Substitutions in a minibinder against a putative pre-16S rRNA nuclease

The target was a putative pre-16S rRNA nuclease from a Phycisphaerae bacterium.

Target sequence: MLILAIDLGDKRTGLAVGDSTTGTVMPVEVLEVPRGPALLESLQNAVRDHGPERLVIGLPLNMDGSEGERAGICRAFGEALGSLVELPVCFQDERLSSEEANRRMARSGRTHGAKKKLRDALAACVVLEDYLRG

Starting binder: NVSEATKAEYLVIAGFPLDFYKKQVLNGKSAEAIERAIYRSARNLVDDPEERRWLISYLSKNFKEFREELAAQ

This is the structural model for those sequences.
Amino acid sequence: MLILAIDLGDKRTGLAVGDSTTGTVMPVEVLEVPRGPALLESLQNAVRDHGPERLVIGLPLNMDGSEGERAGICRAFGEALGSLVELPVCFQDERLSSEEANRRMARSGRTHGAKKKLRDALAACVVLEDYLRG
Amino acid sequence: NVSEATKAEYLVIAGFPLDFYKKQVLNGKSAEAIERAIYRSARNLVDDPEERRWLISYLSKNFKEFREELAAQ
Repeated sequence: MLILAIDLGDKRTGLAVGDSTTGTVMPVEVLEVPRGPALLESLQNAVRDHGPERLVIGLPLNMDGSEGERAGICRAFGEALGSLVELPVCFQDERLSSEEANRRMARSGRTHGAKKKLRDALAACVVLEDYLRG
Repeated sequence: NVSEATKAEYLVIAGFPLDFYKKQVLNGKSAEAIERAIYRSARNLVDDPEERRWLISYLSKNFKEFREELAAQ
């Protein structure tokens, strides 16, 4: 099953794709579009181009596991997107995904502007990897 | 010149694995559409021109070899 993972941010949204049969996950895009109708349109285009069968959306839970305002925004946006593209949507706890993405970037030896986009897409990879793990 | 550490980052950690693209072709996606997806992703994610050229060249070469092997079946 091909899955598109989405890590929603305020200004940048990271995208990763994966195959549940092999467990392979890869970063594919970073959309530099604020949340709103333009982001929905950009995501609709990304769904069309990557051809996933399911959406996985990172859910920014509070560290105690409860849902705050950001989690509610992500749920509402994810449900709107799923309805727009007619695909199932799953939500995945993303509490530690940014730390793991940072660890992966640190191995490159340097942090610079050219690698900031990759970090955002790697965060989406971590979300998808966690989803596939169970 | 692209360092070996940077190459490893893109191929292992950054998730530009050829197996994913090869599976898309086996699932019926056109080879041309996959090549465009490779180029689009590399241009979007890799800002450094030398790193981008290397990544695109590596993925395109290996994907071309896959298509030639598939056509021989």

All structures here were predicted by computer, and each effect was calculated at the modelled interface, not measured.

1. The first variant changed two binder residues, Phe20→Met and Arg40→Glu. Phe20 had rested on the target's Leu2, Val17, Gly18, Asp19, Thr24 and Met26, while Arg40 formed salt bridges with target Glu29 and Asp49. The pair was expected to reduce affinity, so the starting design remained the running best. No reliable binding arrangement emerged. Placing an acid beside two target acids probably caused repulsion, though the loss of the ring may also have mattered.

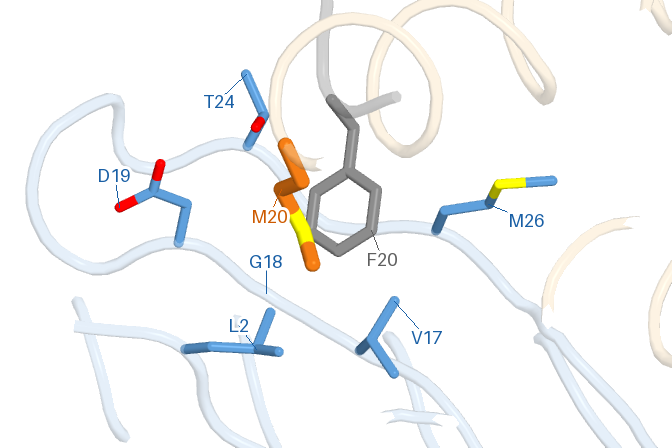
Phe20→Met near target Leu2, Val17, Thr24 and Met26, with the old side chain gray, the new one orange and target residues blue. Only one of the repeated predictions is pictured each time, with dashes for its possible hydrogen bonds; the description keeps to bonds found in a majority of the models.

2. Next came Gln24→Met and Glu51→Asp. Binder Gln24 had touched target Leu2, and Glu51, in the binder's third helix, had no consistent partner. Predicted affinity fell. The variant could not be placed with confidence, and the old contacts offered little explanation.

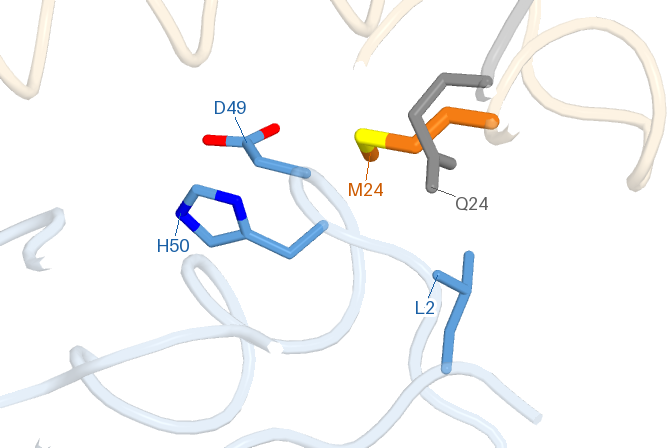
Gln24→Met with target Leu2, Asp49 and His50.

3. Phe20→Leu and Gln24→Lys altered neighboring turns of the binder's first helix, where Phe20 covered the target strands around Met26 and Gln24 met target Leu2. This variant was expected to bind more weakly than the running best. Its position on the target was uncertain, so the effects of a smaller side chain and an added charge could not be separated.

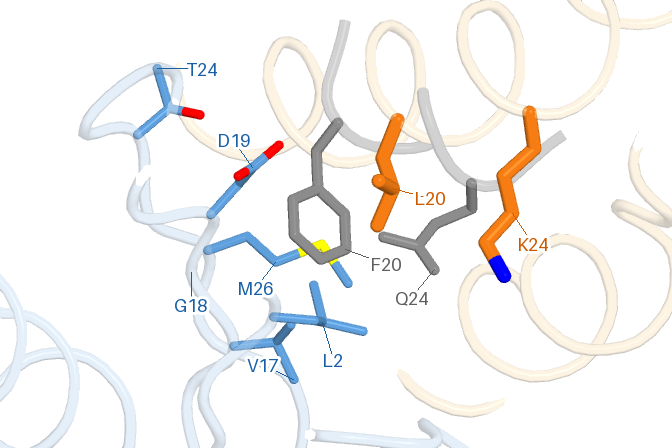
Phe20→Leu and Gln24→Lys beside target Leu2, Asp19, Thr24 and Met26.

4. Glu9→Trp was paired with Arg40→Lys. Glu9 had leaned on target Ser108, and Arg40 bridged to target Glu29 and Asp49. Affinity was expected to stay about level, and neither substitution was kept. Lys40 preserved both salt bridges, suggesting that either basic residue could serve. Trp9 hydrogen-bonded to the backbone of target Arg104 and lay against Met105, Arg107, Ser108, Leu118 and Leu122, yet this broader contact brought no clear net gain.

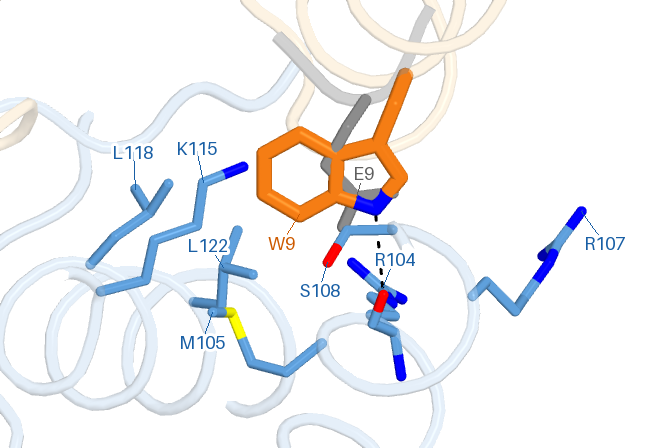
Glu9→Trp among target Arg104, Met105, Ser108, Leu118 and Leu122.

5. This variant carried Lys29→Trp and Leu45→Tyr. Binder Lys29, in a loop, had only grazed target His50 and Gly51, whereas Leu45, in the second helix, sat on target Pro27, Val28 and Glu29. The substitutions were expected to reduce affinity. No dependable model of the complex resulted. Tyrosine may have fitted poorly in leucine's place against the strand, but the tryptophan could also have been responsible.

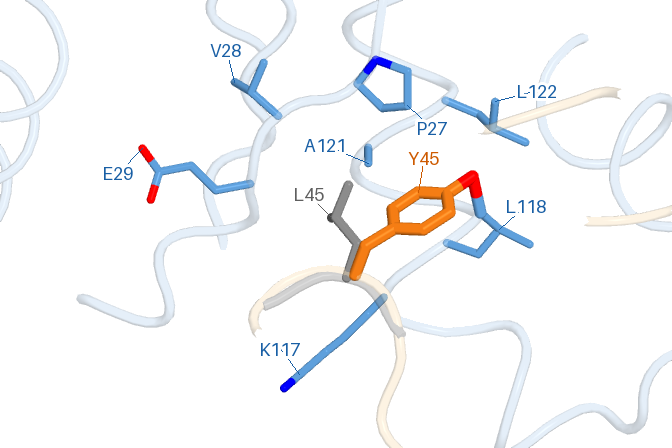
Leu45→Tyr near target Pro27, Val28, Glu29 and Ala121.

6. Phe20→Leu returned, now with Arg40→Tyr, replacing the ring beside target Met26 and the charge paired with target Glu29 and Asp49. The prediction was for lower affinity, with no well-defined placement. Tyrosine cannot form those salt bridges, which plausibly contributed, although the leucine's share was unknown.

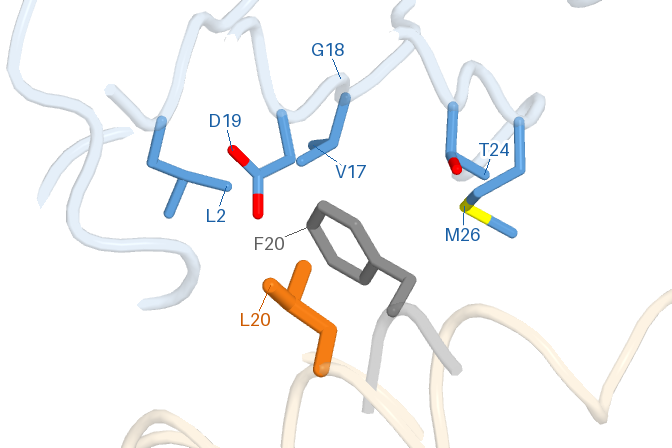
Phe20→Leu with target Leu2, Val17, Gly18 and Met26.

7. Phe20→Met and Tyr21→Met replaced adjacent aromatic residues that both touched target Met26. Together they were expected to weaken binding. How the variant would dock was unclear. Exchanging two rigid rings for flexible chains may have left this part of the helix without a well-shaped contact surface.

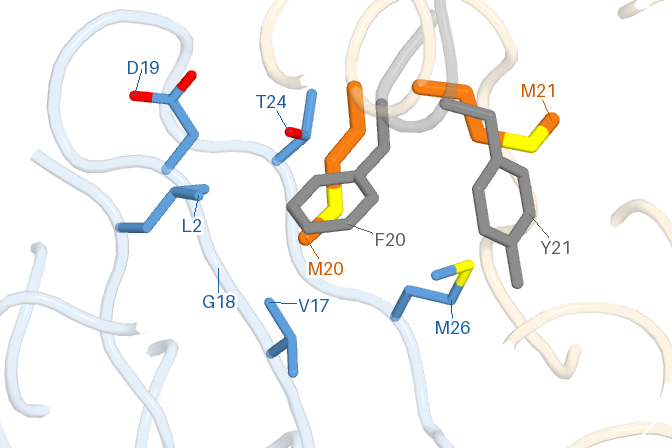
Phe20→Met and Tyr21→Met around target Met26, with Val17 and Thr24 nearby.

8. Phe20→Tyr added a hydroxyl to the ring over target Val17 and Met26, and Leu45→Asp changed the residue lying along target Pro27 to Glu29. Expected affinity dropped, and the model gave no trustworthy pose. Aspartate was a likely contributor, since it would put a negative charge on a largely nonpolar patch next to target Glu29. The hydroxyl was not tested alone.

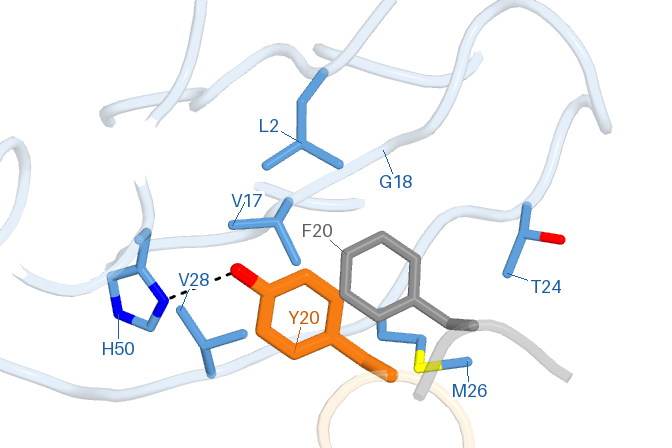
Phe20→Tyr near target Leu2, Val17, Met26 and His50.

9. Phe20→Leu was then combined with Asp47→Tyr. Phe20 had spanned the target strands around Met26, and Asp47, in a binder loop, had formed a salt bridge with target Lys117. Little change in affinity was expected, and the running best stayed as it was. Leu20 retained only Met26, and Tyr47 found no steady partner. Binder Arg40 gained contacts with target Glu29 and Asn45 and a hydrogen bond to the Ser42 backbone, perhaps offsetting the losses. In this combination, neither the ring nor the Lys117 salt bridge appeared indispensable.

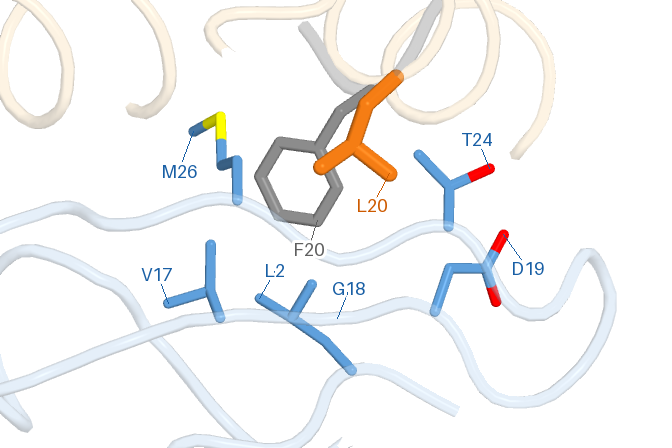
Phe20→Leu facing target Val17, Asp19, Thr24 and Met26.

10. Asn44→Glu and Leu45→Lys introduced charges side by side in the binder's second helix. Asn44 had touched target Glu29, hydrogen-bonded to the Val30 backbone and used its own backbone to bond with Lys117. Leu45 lay on target Pro27 to Glu29. The variant was expected to reduce affinity and had no convincing bound structure. Glu44 may have been repelled by target Glu29, while Lys45 would have brought charge into a nonpolar contact.

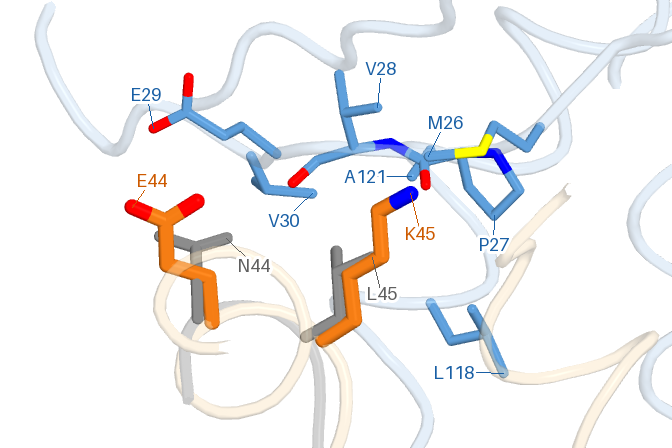
Leu45→Lys and Asn44→Glu, laid onto the earlier design's pose, near target Pro27, Val28, Glu29 and Val30.

11. Phe20→Leu was tried with Asn44→Asp, changing the ring on target Met26 and the amide that bonded to the target's Val30 backbone. Weaker binding was predicted, and the pose was unresolved. Since Leu20 had been tolerated in variant 9, Asp44 was a reasonable suspect: it lacks the amide's hydrogen-bond donor and would sit near target Glu29. However, Leu20 had also appeared in other weakened variants.

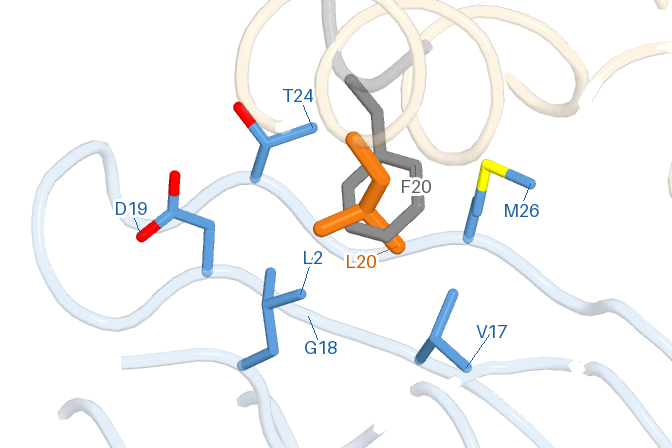
Phe20→Leu, laid onto the earlier design's pose, near target Leu2, Val17, Thr24 and Met26.

12. The next substitutions were Glu9→Gln and Leu26→Arg. Glu9 had touched target Ser108, and binder Leu26 had no regular target contact. This pair was expected to enhance affinity greatly and became the running best. The binder shifted, with Gln9 meeting target Met105 and hydrogen-bonding to the Arg110 backbone, while Arg26 still had no steady partner. Binder Phe16 gained target Val25, Leu122 and Cys125, though Tyr21 left target Met26 and Asn44 lost its bond to Val30. The new hydrophobic packing may explain the gain, but neither substitution could be credited alone.

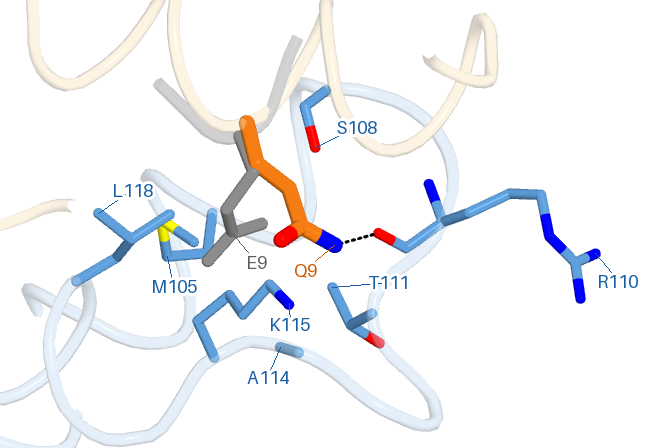
Glu9→Gln near target Met105, Ser108 and Arg110, with the old binder laid onto the new pose.

13. On this new background came Phe16→Asp and Lys23→Ala. Phe16 had nestled against target Val25, Leu122, Cys125 and Glu129, and Lys23 lay on target Thr22 and Thr24. A reduction in affinity was expected. The binder moved again, Asp16 held no lasting contact, and Ala23 kept only Thr22. Binder Pro17 also lost target Met26. A short acid probably suited the mostly hydrophobic site poorly, especially with Glu129 nearby, though trimming Lys23 may have added to the cost.

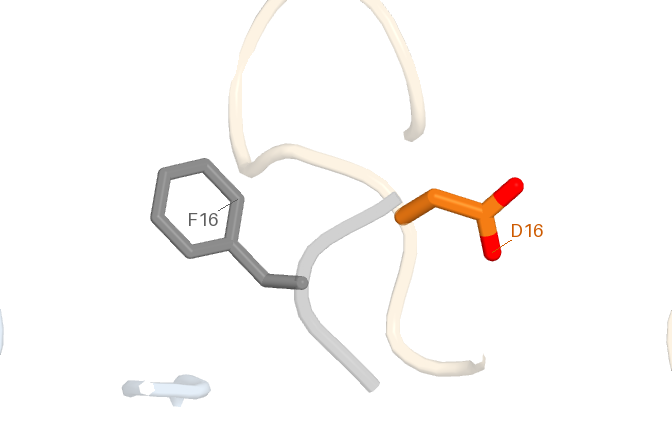
Phe16→Asp, with the old binder laid onto the new pose and no target residue close enough to draw.

14. Ala37→Ser and Leu45→Ile both fell in the binder's second helix. Ala37 had just brushed target Met26, while Leu45 contacted target Pro27, Val28, Glu29 and Ala121. Modest as they looked, they were expected to reduce affinity sharply. Ser37 only skimmed target His50, and Ile45 exchanged Glu29 for Leu118. Farther away, binder Phe16 lost target Val25 and Leu122. Isoleucine branches closer to the backbone than leucine and may have changed how the binder sat, although the serine could not be excluded.

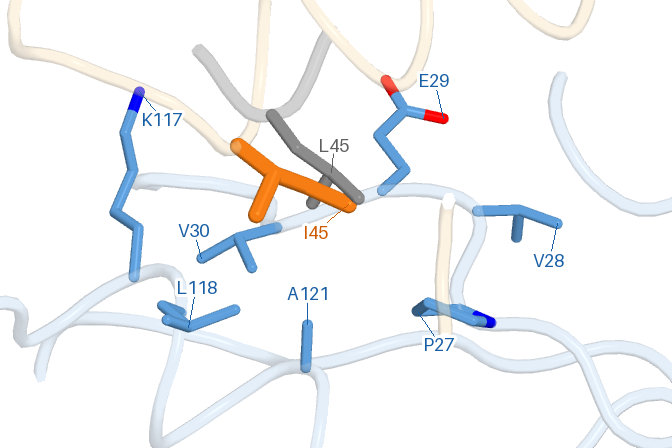
Leu45→Ile among target Pro27, Val28, Glu29, Leu118 and Ala121.

15. Gln24→Asp was combined with Ile38→Gly. In the running best, binder Gln24 hydrogen-bonded to target Asp19 and Thr22, and Ile38 rested on target Met26. A large loss of affinity was predicted. Asp24 bonded to target Thr22 and Thr24 but placed its negative charge near target Asp19, while Gly38 hardly reached Met26. Charge repulsion, lost packing and glycine's tendency to loosen a helix could all have contributed.

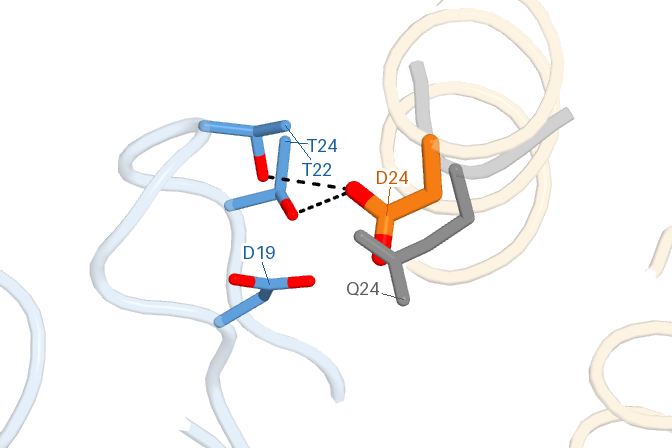
Gln24→Asp beside target Asp19, Thr22 and Thr24.

16. Pro17→Met came with Arg40→Lys. Pro17, within the first helix, had touched target Met26, and Arg40 formed a salt bridge with target Asp49. The pair was expected to enhance affinity and was carried forward as the running best. Met17 reached both Met26 and Pro27 of the target, and Lys40 kept the salt bridge. Binder Val12 gained target Leu122 and Ile13 gained Pro27, while Gln9 lost its bond to Arg110. Methionine plausibly packed more broadly and suited the helix better than proline, but it was never tested without the lysine.

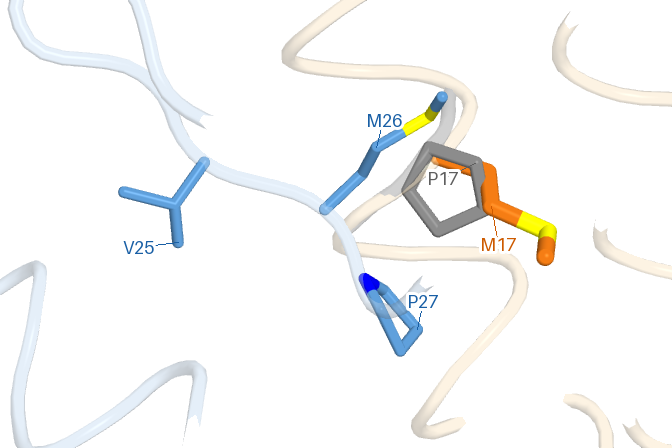
Pro17→Met against target Val25, Met26 and Pro27.

17. Phe16→Leu was paired with Asp19→Ala. Phe16 now contacted target Val25, Pro27, Arg104, Leu122, Cys125 and Glu129, whereas binder Asp19 only grazed target Thr24. Affinity was expected to remain much the same, and the substitutions were not adopted. Leu16 kept just Pro27 and Cys125, and Ala19 stayed marginal. Binder Tyr10 gained target Lys115 and Ile13 gained Leu122, possibly compensating. Compared with variant 13, this suggested that hydrophobic character mattered more at position 16 than the ring itself.

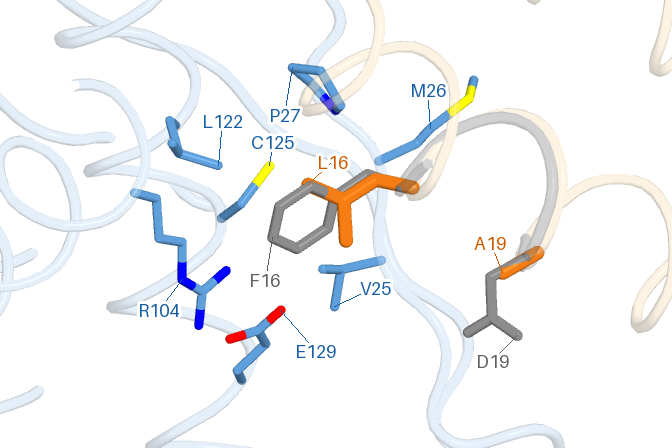
Phe16→Leu and Asp19→Ala near target Val25, Pro27, Leu122 and Cys125.

The best design overall was variant 16, carrying Glu9→Gln, Pro17→Met, Leu26→Arg and Arg40→Lys. Its interface was modelled with confidence, and it was expected to bind far more strongly than the starting design.

Final binder: NVSEATKAQYLVIAGFMLDFYKKQVRNGKSAEAIERAIYKSARNLVDDPEERRWLISYLSKNFKEFREELAAQ

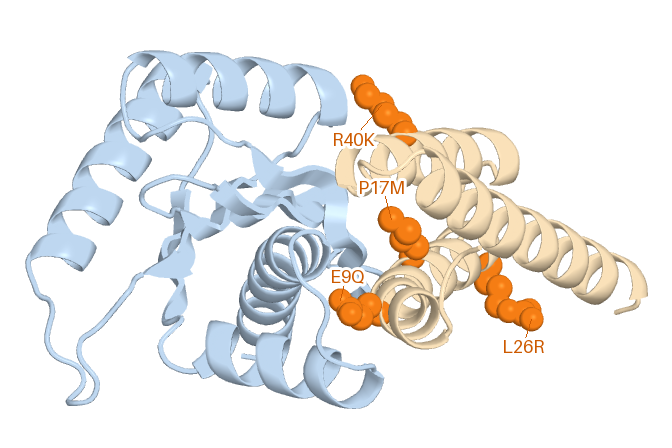
The whole final complex, with the target pale blue, the binder pale orange and the side chains that differ from the start as orange spheres.

For this target, the predictions favored a hydrophobic binder face covering the strand from Val25 to Val28 and the helix bearing Leu118, Leu122 and Cys125. The binder's first helix supplied Tyr10, Val12, Ile13, Phe16, Met17 and Phe20, and its second added Ile38 and Leu45. Leucine was tolerated at position 16 and, in one combination only, at 20. Every variant that replaced Leu45 had lower predicted affinity, even with isoleucine.

Around that core, the predictions favored lysine or arginine at binder position 40 for target Asp49, and neutral amides at 9, 24 and 44, facing target Met105, Asp19 and Glu29 respectively. Binder Arg26 accompanied the largest gain without a steady contact of its own, while the salt bridge from Asp47 to target Lys117 appeared replaceable. The predictions argued against acids at binder positions 16, 24, 40, 44 and 45, each near a target carboxylate, and against glycine at 38. Because substitutions always came in pairs, these single-position preferences remained inferences.